Designing a nanobody against an anti-sigma factor antagonist

The target is an anti-sigma factor antagonist from a Thermoleophilaceae bacterium: MADGGMVGLEIEERDEVVIARLTGELDIAEATFTGEAIAAAVSTARLGLVVDCSKLEFIDSSGIAMLFSLARRLASRRQSMRVAADPEGPVARVLEIVEFERAAPVVAEPEAAITDIQSPPA

The starting nanobody is: QVQLVESGGGLVQAGGSLRLSCAASGIRFSASIMAWYRQDPGKQRALVARINGLGLTRYDDSVKGRFTISRDNAKNTVHLQMNSLKPEDTAVYYCNAYDNYDREDYWGQGTQVTVSS

Folding the sequences together gives this model.
């Protein structure tokens, strides 16, 4: 019964920002469903989305495609997106390699990402 | 208005060192991608070193082990420590910032590095 690819998703709302916290492993088995759940939680009335990957242990090309798809969707709606990732963790290097930060900012702390969306620079 | 101001270039003998600095304003620096590019006459700018908002770095193979990029988010500066310089390192070096909030690349005016043999 052991199966790779189990992902945990917690969705939280804080002052018009949706935070999607990912744990476990995000791969082809769950990427589409996870992306759809996050997209459904981010209504057009929200300021933006933080995808917190800081505790995510693994991401493959399907998970990466899910993140790009979310970024593209939010950009078309003029909503902000940020990804949080642990600089010491495995996901941060994958995001750097694919240059995800050109699609949306990648930051070390999810709280900083929330604040950033709520308070753009002067 | 975004501004990138380079400093630290100059003339140095082969085997010497230089430290380039770039002060940034008008961007969300901590989340930006900062980089140093070089330009040889008649060629396009080429990546030398890059550092993202998480502090992860990437280097051109020709400078690995000799050059180190770093950032100071408190001072909004990025640096390039250039050690064991070779005449082949002679070029104009440009600070580059990518600000995803604007989805724009910004460039400094460049600083000349000249390494004599």

The site includes the target's helical residues Ala92, Arg93, Glu96, Glu101 and Arg102, its strand residue Arg82, and its loop residues Pro87, Glu99 and Ala104 through Ala108. All structures and binding outcomes here are computed, and none comes from an experiment. Numbering is sequential along each chain, not by an antibody scheme. Swaps are always in the binder, as is any residue not marked as the target's.

What happens when the starting design takes Arg28Val, Arg50Asn and Leu54Tyr? Predicted binding is far weaker, so the start remains the current lead. Arg28 in CDR1 pairs with target Asp116. In CDR2, Arg50 forms salt bridges with target Glu96, Glu99 and Glu101, and Leu54 rests on a nonpolar patch around target Pro87 and Val106. Lost charge or crowding could be responsible, but the mutant cannot be placed reliably.

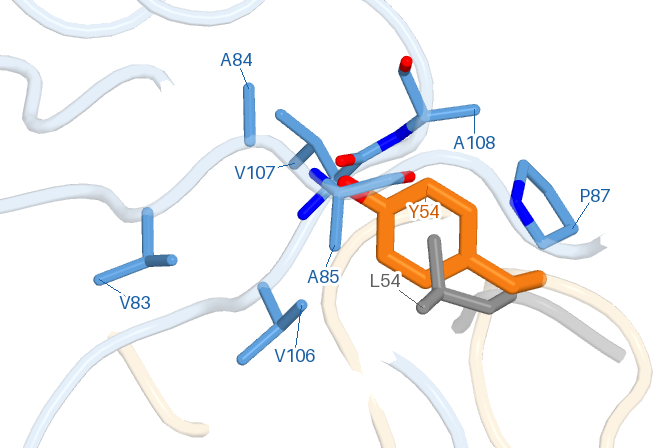
Leu54Tyr is overlaid on the earlier pose near target Pro87, Val106 and Ala108, with the old side chain gray, the new one orange and target residues blue. The close-ups each come from a single predicted structure, whose polar contacts are dashed; the discussion ignores those that don't recur across predictions.

How does Gly53Ser in CDR2 fare? It is predicted to bind better and becomes the current lead. Glycine only grazes target Val106. Serine hydrogen-bonds to that residue's backbone and to target Glu101, using its own backbone as well as its hydroxyl. A small polar side chain seems to reach these partners without needing much room.

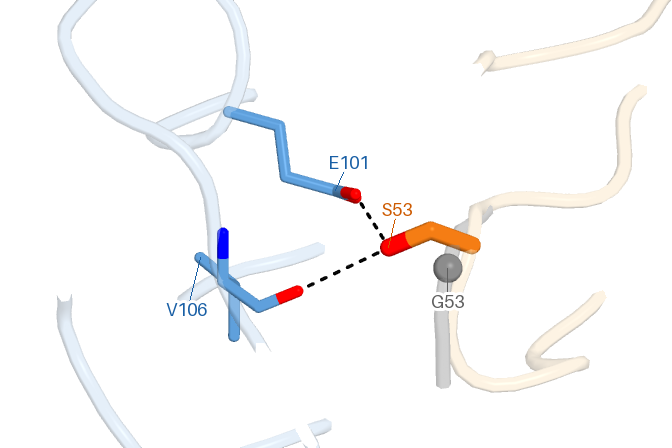
Gly53Ser is shown with target Glu101 and Val106.

What does Ser53Met do at the same position? The mutant is predicted to bind worse, and serine stays. Methionine lies against target Glu101, Pro105 and Val106 but makes none of serine's hydrogen bonds. Nonpolar contact apparently does not repay their loss.

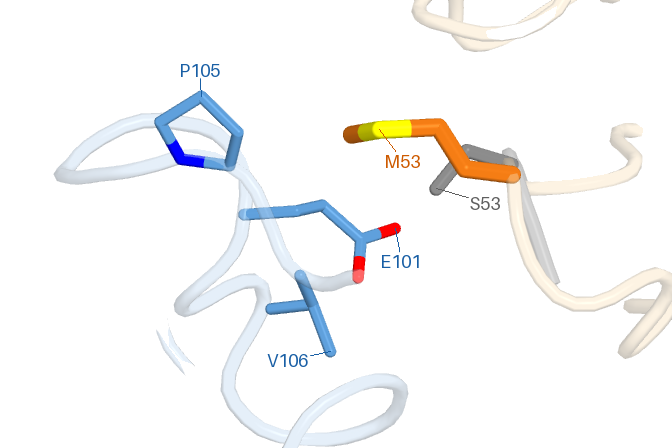
Ser53Met is shown with target Glu101, Pro105 and Val106.

How do Arg28Lys, Leu56Gly, Asn100Tyr and Tyr101Phe work together? The mutant is far inferior by the score and is dropped. Gly56 gives up leucine's contact with target Ala92, Arg93 and Glu96, while Phe101 meets target Arg78 in place of target Arg82 and Pro121. Lys28 and Tyr100 gain hydrogen bonds, but Ser53 loses those to target Glu101, and Arg50 its salt bridge to target Glu99. The new bonds may fail to offset a loosened CDR2.

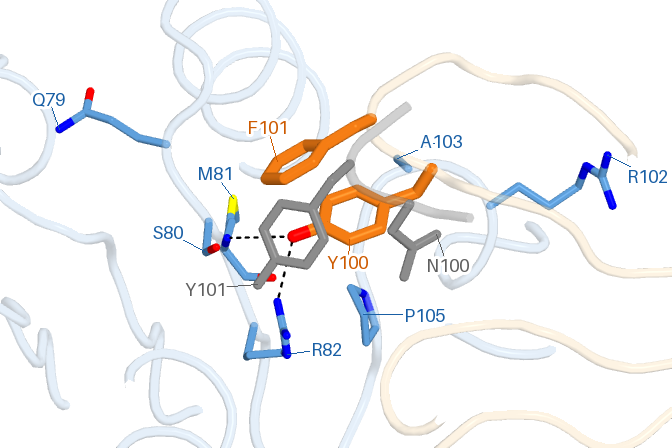
Asn100Tyr and Tyr101Phe appear near target Met81, Arg82 and Pro105, with the old binder overlaid on the new pose.

What follows from Ser53Lys, Leu54Ile, Arg58Gly and Arg103Phe? Predicted binding is much weaker, and the current lead stands. There is no trustworthy pose to inspect. Glycine necessarily gives up the salt bridges from Arg58 to target Glu96 and Glu99, and a long lysine replaces the compact serine bonded to target Glu101. Either could be costly, but neither is isolated here.

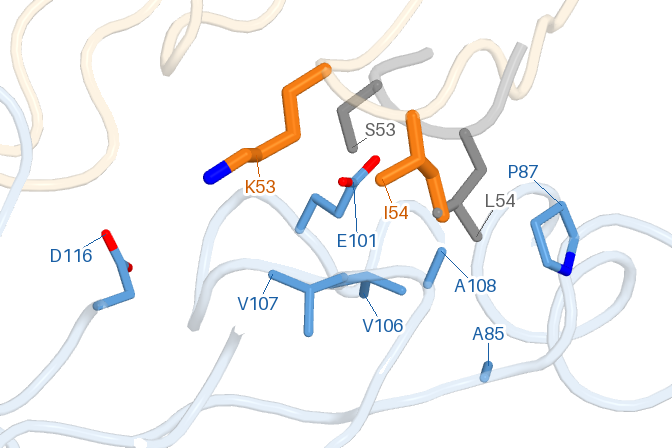
Leu54Ile and Ser53Lys are shown near target Pro87, Glu101 and Val106.

Where do Leu56Val, Tyr98Phe and Tyr101Glu leave the design? It is predicted to bind far worse, so the mutant is set aside. Val56 touches only target Glu96, Phe98 loses tyrosine's hydrogen bond to the backbone of target Arg102, and binder Glu101 bonds to target Ser80. Elsewhere, Arg50, Thr57 and Arg58 each lose a polar link to the target's Arg93 to Glu99 stretch, which may matter more than the local changes.

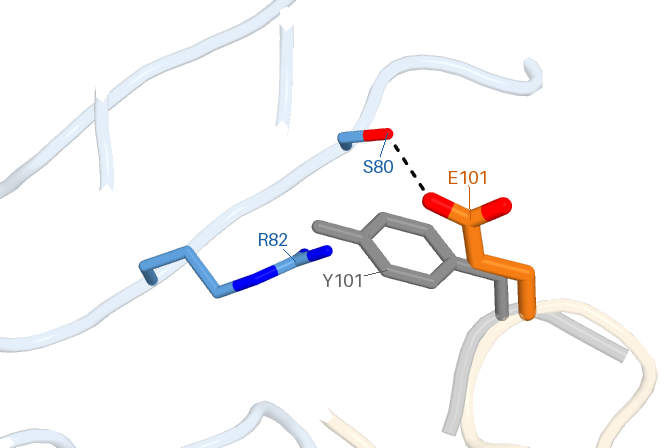
Tyr101Glu appears with target Ser80 and Arg82, with the old binder overlaid on the new pose.

What is the effect of Arg50His, Ser53Tyr and Tyr98Trp? By the score this mutant is far inferior, and it is not kept. Its placement is uncertain. Histidine, shorter and mostly neutral, is unlikely to preserve the salt bridges from Arg50 to target Glu96 and Glu99, and the bulky rings may crowd target Glu101 and Arg102.

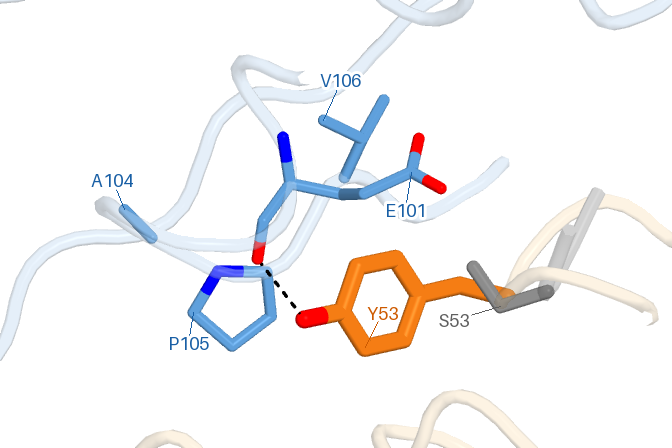
Ser53Tyr is shown with target Glu101, Ala104, Pro105 and Val106.

How does the design respond to Ala31Val, Tyr98Phe, Asn100Ser and Tyr101Glu? Predicted binding is stronger, and all four swaps enter the current lead. Val31 in CDR1 reaches the nonpolar ring of target Pro105. In CDR3, Phe98 stays against target Arg102, Ser100 bonds to the backbone of target Glu101, and binder Glu101 forms a salt bridge with target Arg82. Tyr98Phe and Tyr101Glu also appear in a rejected mutant, so their value seems to depend on the accompanying swaps.

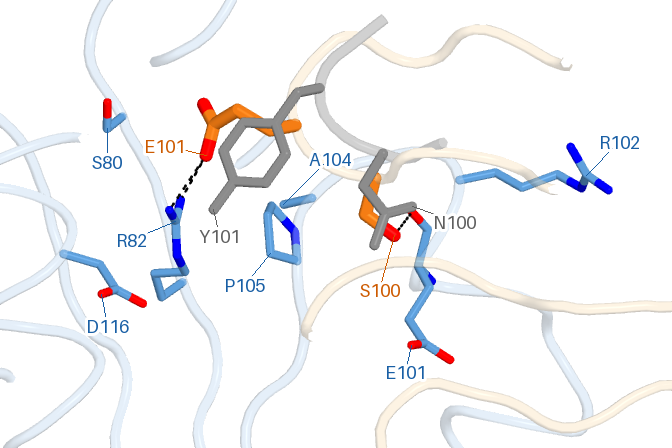
Asn100Ser and Tyr101Glu are shown near target Arg82, Glu101 and Pro105.

What comes of Arg50Pro, Leu56Tyr and Ser100Asp? The mutant is predicted to bind much worse and is discarded. No dependable pose emerges. Proline removes the positive charge facing target Glu96 and Glu99 and may distort the binder's backbone, while tyrosine may be too large where Leu56 meets the target helix.

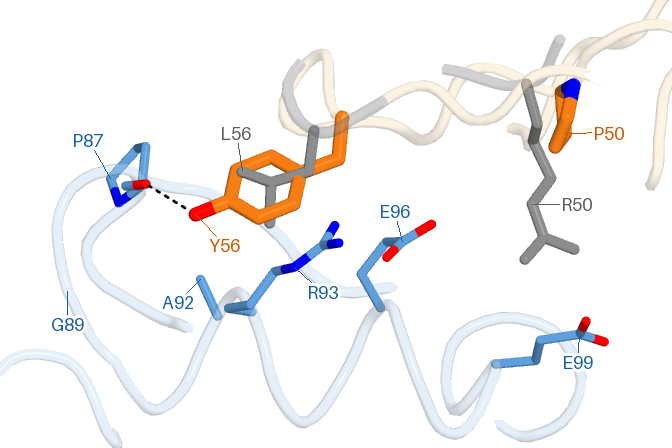
Leu56Tyr and Arg50Pro are shown near target Ala92, Arg93, Glu96 and Glu99.

How do Leu54Ile, Ser100Asp and Asp105Glu compare with the current lead? They are far inferior by the score, and the lead is unchanged. Ile54 keeps most of leucine's contacts but loses target Ala92, and Glu105 retains the salt bridge to target Arg102. Asp100 trades serine's bond to the target backbone for a salt bridge to target Arg82, which binder Glu101 loses. The adjacent acids may be competing for one partner.

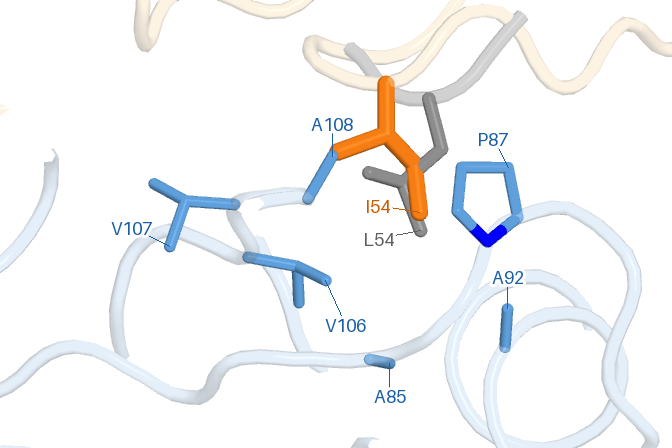
Leu54Ile is shown near target Pro87, Ala92 and Val106 through Ala108.

What about Arg50Ser, Leu56Arg, Phe98His and Ser100Thr? Predicted binding is far weaker, and none is carried forward. The mutant has no reliable modelled position, so the cause is open. It removes the arginine facing target Glu96 and Glu99, puts a charge where leucine covers target Ala92, and sets a more polar ring beside target Arg102.

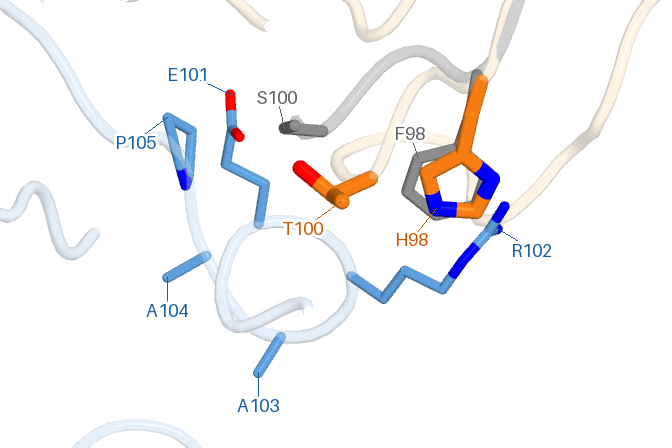
Ser100Thr and Phe98His are overlaid on the earlier pose beside target Glu101 through Pro105.

What does Asp105Glu do alone? Predicted binding is about the same, and the current lead keeps aspartate. The salt bridge to target Arg102 disappears, and glutamate finds no lasting partner. This CDR3 charge pair therefore seems to contribute little, as is common for salt bridges exposed to water.

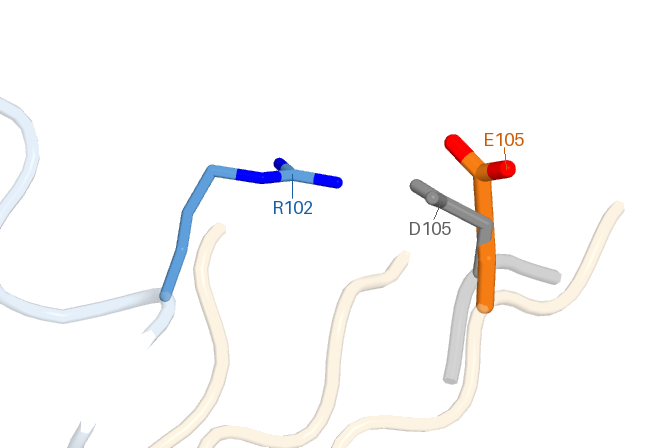
Asp105Glu is shown with target Arg102.

How does a mutant with Arg28Ala, Asn52Tyr, Leu56Lys and Ser100Met perform? It is predicted to bind far worse and is left behind. In the current lead, the small polar Asn52 and Ser100 both hydrogen-bond to target Glu101. Larger replacements may not fit there, although without a credible pose their effects cannot be traced or separated from the other swaps.

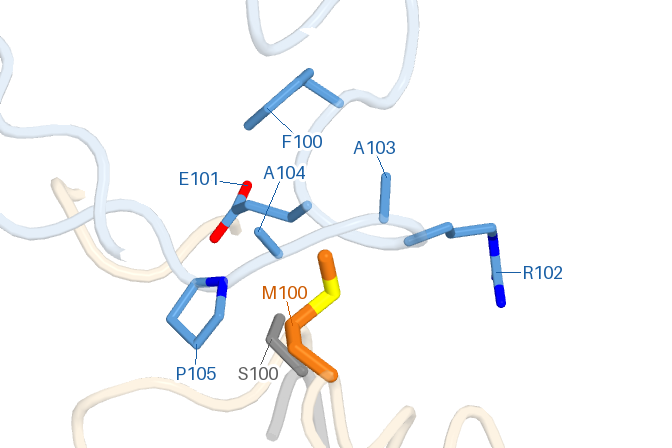
Ser100Met is overlaid on the earlier pose beside target Phe100 through Pro105.

What happens with Arg103Leu in CDR3? The mutant is about level by the score, so arginine stays. Both side chains rest against target Ala103, which suggests that this contact needs only a stretch of hydrocarbon and gains little from the charge.

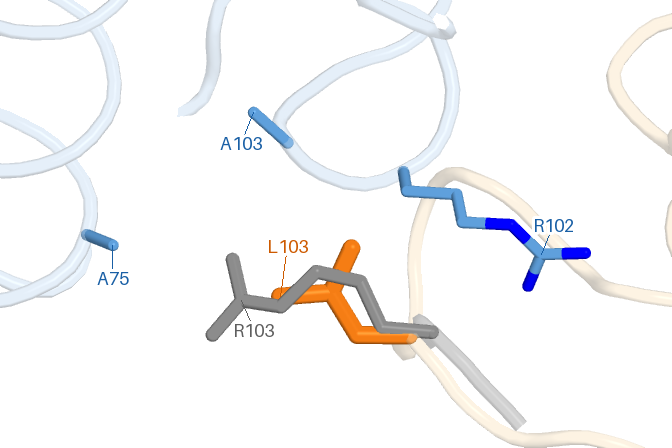
Arg103Leu is shown with target Ala75, Arg102 and Ala103.

What results from Ile33Ala, Leu56Val and Asp105Glu? The mutant is predicted to bind better and becomes the current lead. Ala33 still touches target Glu101, Val56 keeps target Ala92 and Glu96 but not target Arg93, and Glu105 lets go of target Arg102. Phe98 and Ser100 now press against target Glu101 as Asn52 leaves it, and Arg58 settles against target Glu96. Smaller side chains may let their neighbours sit closer. Since Asp105Glu alone changes little, the other swaps are likelier contributors, though neither is isolated.

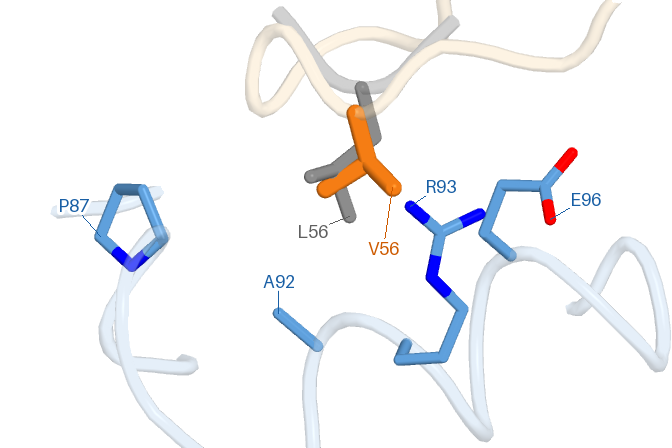
Leu56Val is shown with target Pro87, Ala92, Arg93 and Glu96.

How do Leu54Tyr, Val56Leu, Thr57Asn and Phe98Arg turn out? Predicted binding is much weaker, and the current lead holds. The pose is too uncertain to read. Leucine at 56 is tolerated in earlier leads, so suspicion falls more on tyrosine crowding the patch around target Pro87, or on arginine bringing a like charge to target Arg102.

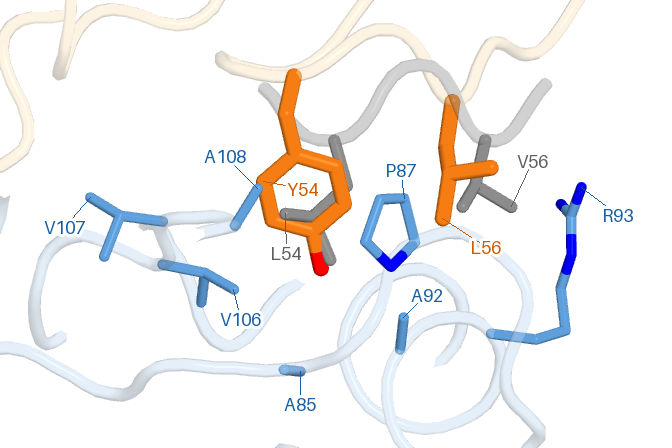
Leu54Tyr and Val56Leu are shown near target Pro87, Ala92, Arg93 and Val106.

What do Arg28Thr, Arg58Lys and Ser100Asn bring? The mutant is far inferior by the score and is not adopted. Arg58 pairs with target Glu96 and Glu99 while bonding to the backbone of target Glu96 and Ile97. Lysine keeps the charge but lacks arginine's broad array of hydrogen-bond donors. Asparagine may also disturb the bonds from Ser100 to the target backbone. Both ideas are tentative, since no convincing complex is modelled.

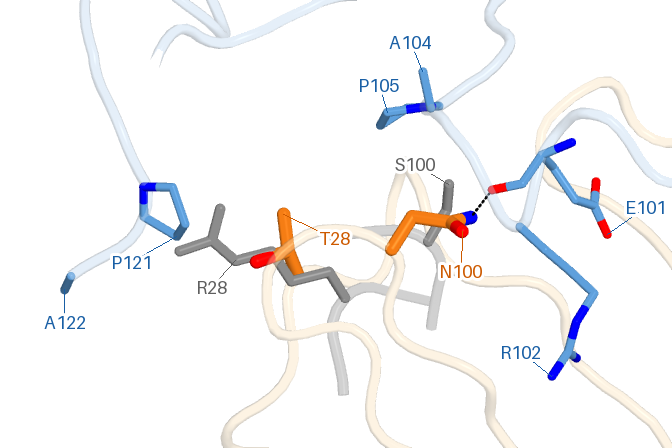
Ser100Asn and Arg28Thr are shown near target Glu101, Ala104, Pro105 and Pro121.

How does Asn52Arg in CDR2 fare? It is predicted to bind far worse, and asparagine stays. Where asparagine simply touches target Glu96, arginine forms salt bridges with target Glu96 and Glu99. But the binder shifts, losing the packing of Ala33 on target Glu101, Arg50 on target Glu99 and Leu54 on target Ala92. Making room for the long side chain seems to cost more than its charge earns.

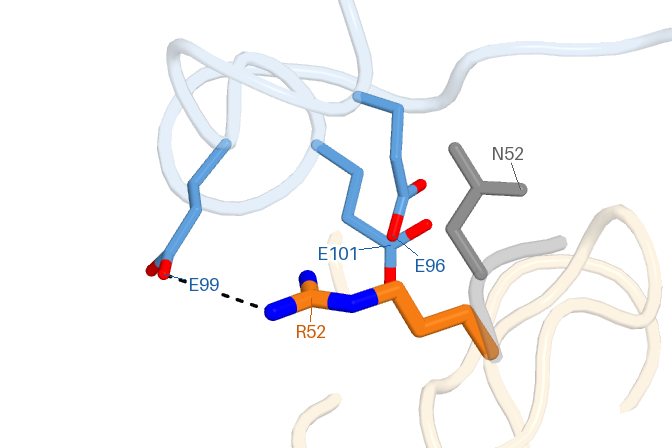
Asn52Arg is shown with target Glu96, Glu99 and Glu101.

The best design overall carries Ala31Val, Ile33Ala, Gly53Ser, Leu56Val, Tyr98Phe, Asn100Ser, Tyr101Glu and Asp105Glu. It is predicted to bind far better than the start, with a confidently modelled interface.

Its sequence is: QVQLVESGGGLVQAGGSLRLSCAASGIRFSVSAMAWYRQDPGKQRALVARINSLGVTRYDDSVKGRFTISRDNAKNTVHLQMNSLKPEDTAVYYCNAFDSEDREEYWGQGTQVTVSS

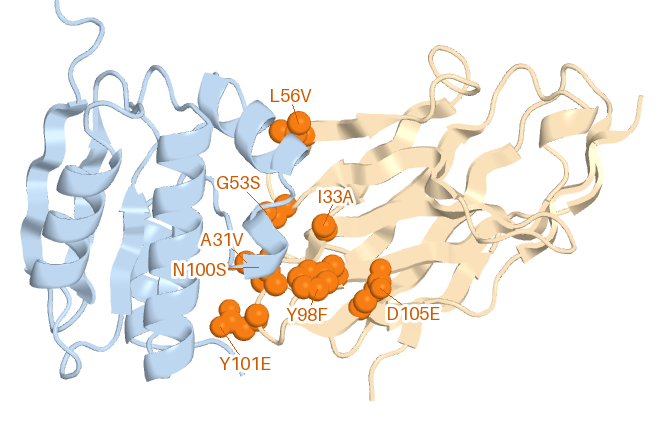
The whole final complex shows the target in pale blue, the binder in pale orange and the side chains that differ from the start as orange spheres.

For this target, the predictions favor a CDR2 with arginines at 50 and 58 facing target Glu96 and Glu99, a small hydrogen-bonding serine at 53, leucine at 54 on the nonpolar patch, and valine or leucine at 56 against the helix. In CDR3 they favor phenylalanine at 98 beside target Arg102, serine at 100 bonding to the target backbone, and glutamate at 101 paired with target Arg82. Compact nonpolar residues at 31 and 33 meet target Pro105 and Glu101, while positions 103 and 105 tolerate the single swaps tried.

The clearest things to avoid are long side chains at 52 and 53, where single swaps weaken predicted binding despite adding contacts. The predictions also disfavor mutants that replace Arg50, Leu54 or Arg58, or add an acid at 100, though that evidence comes only from combined swaps.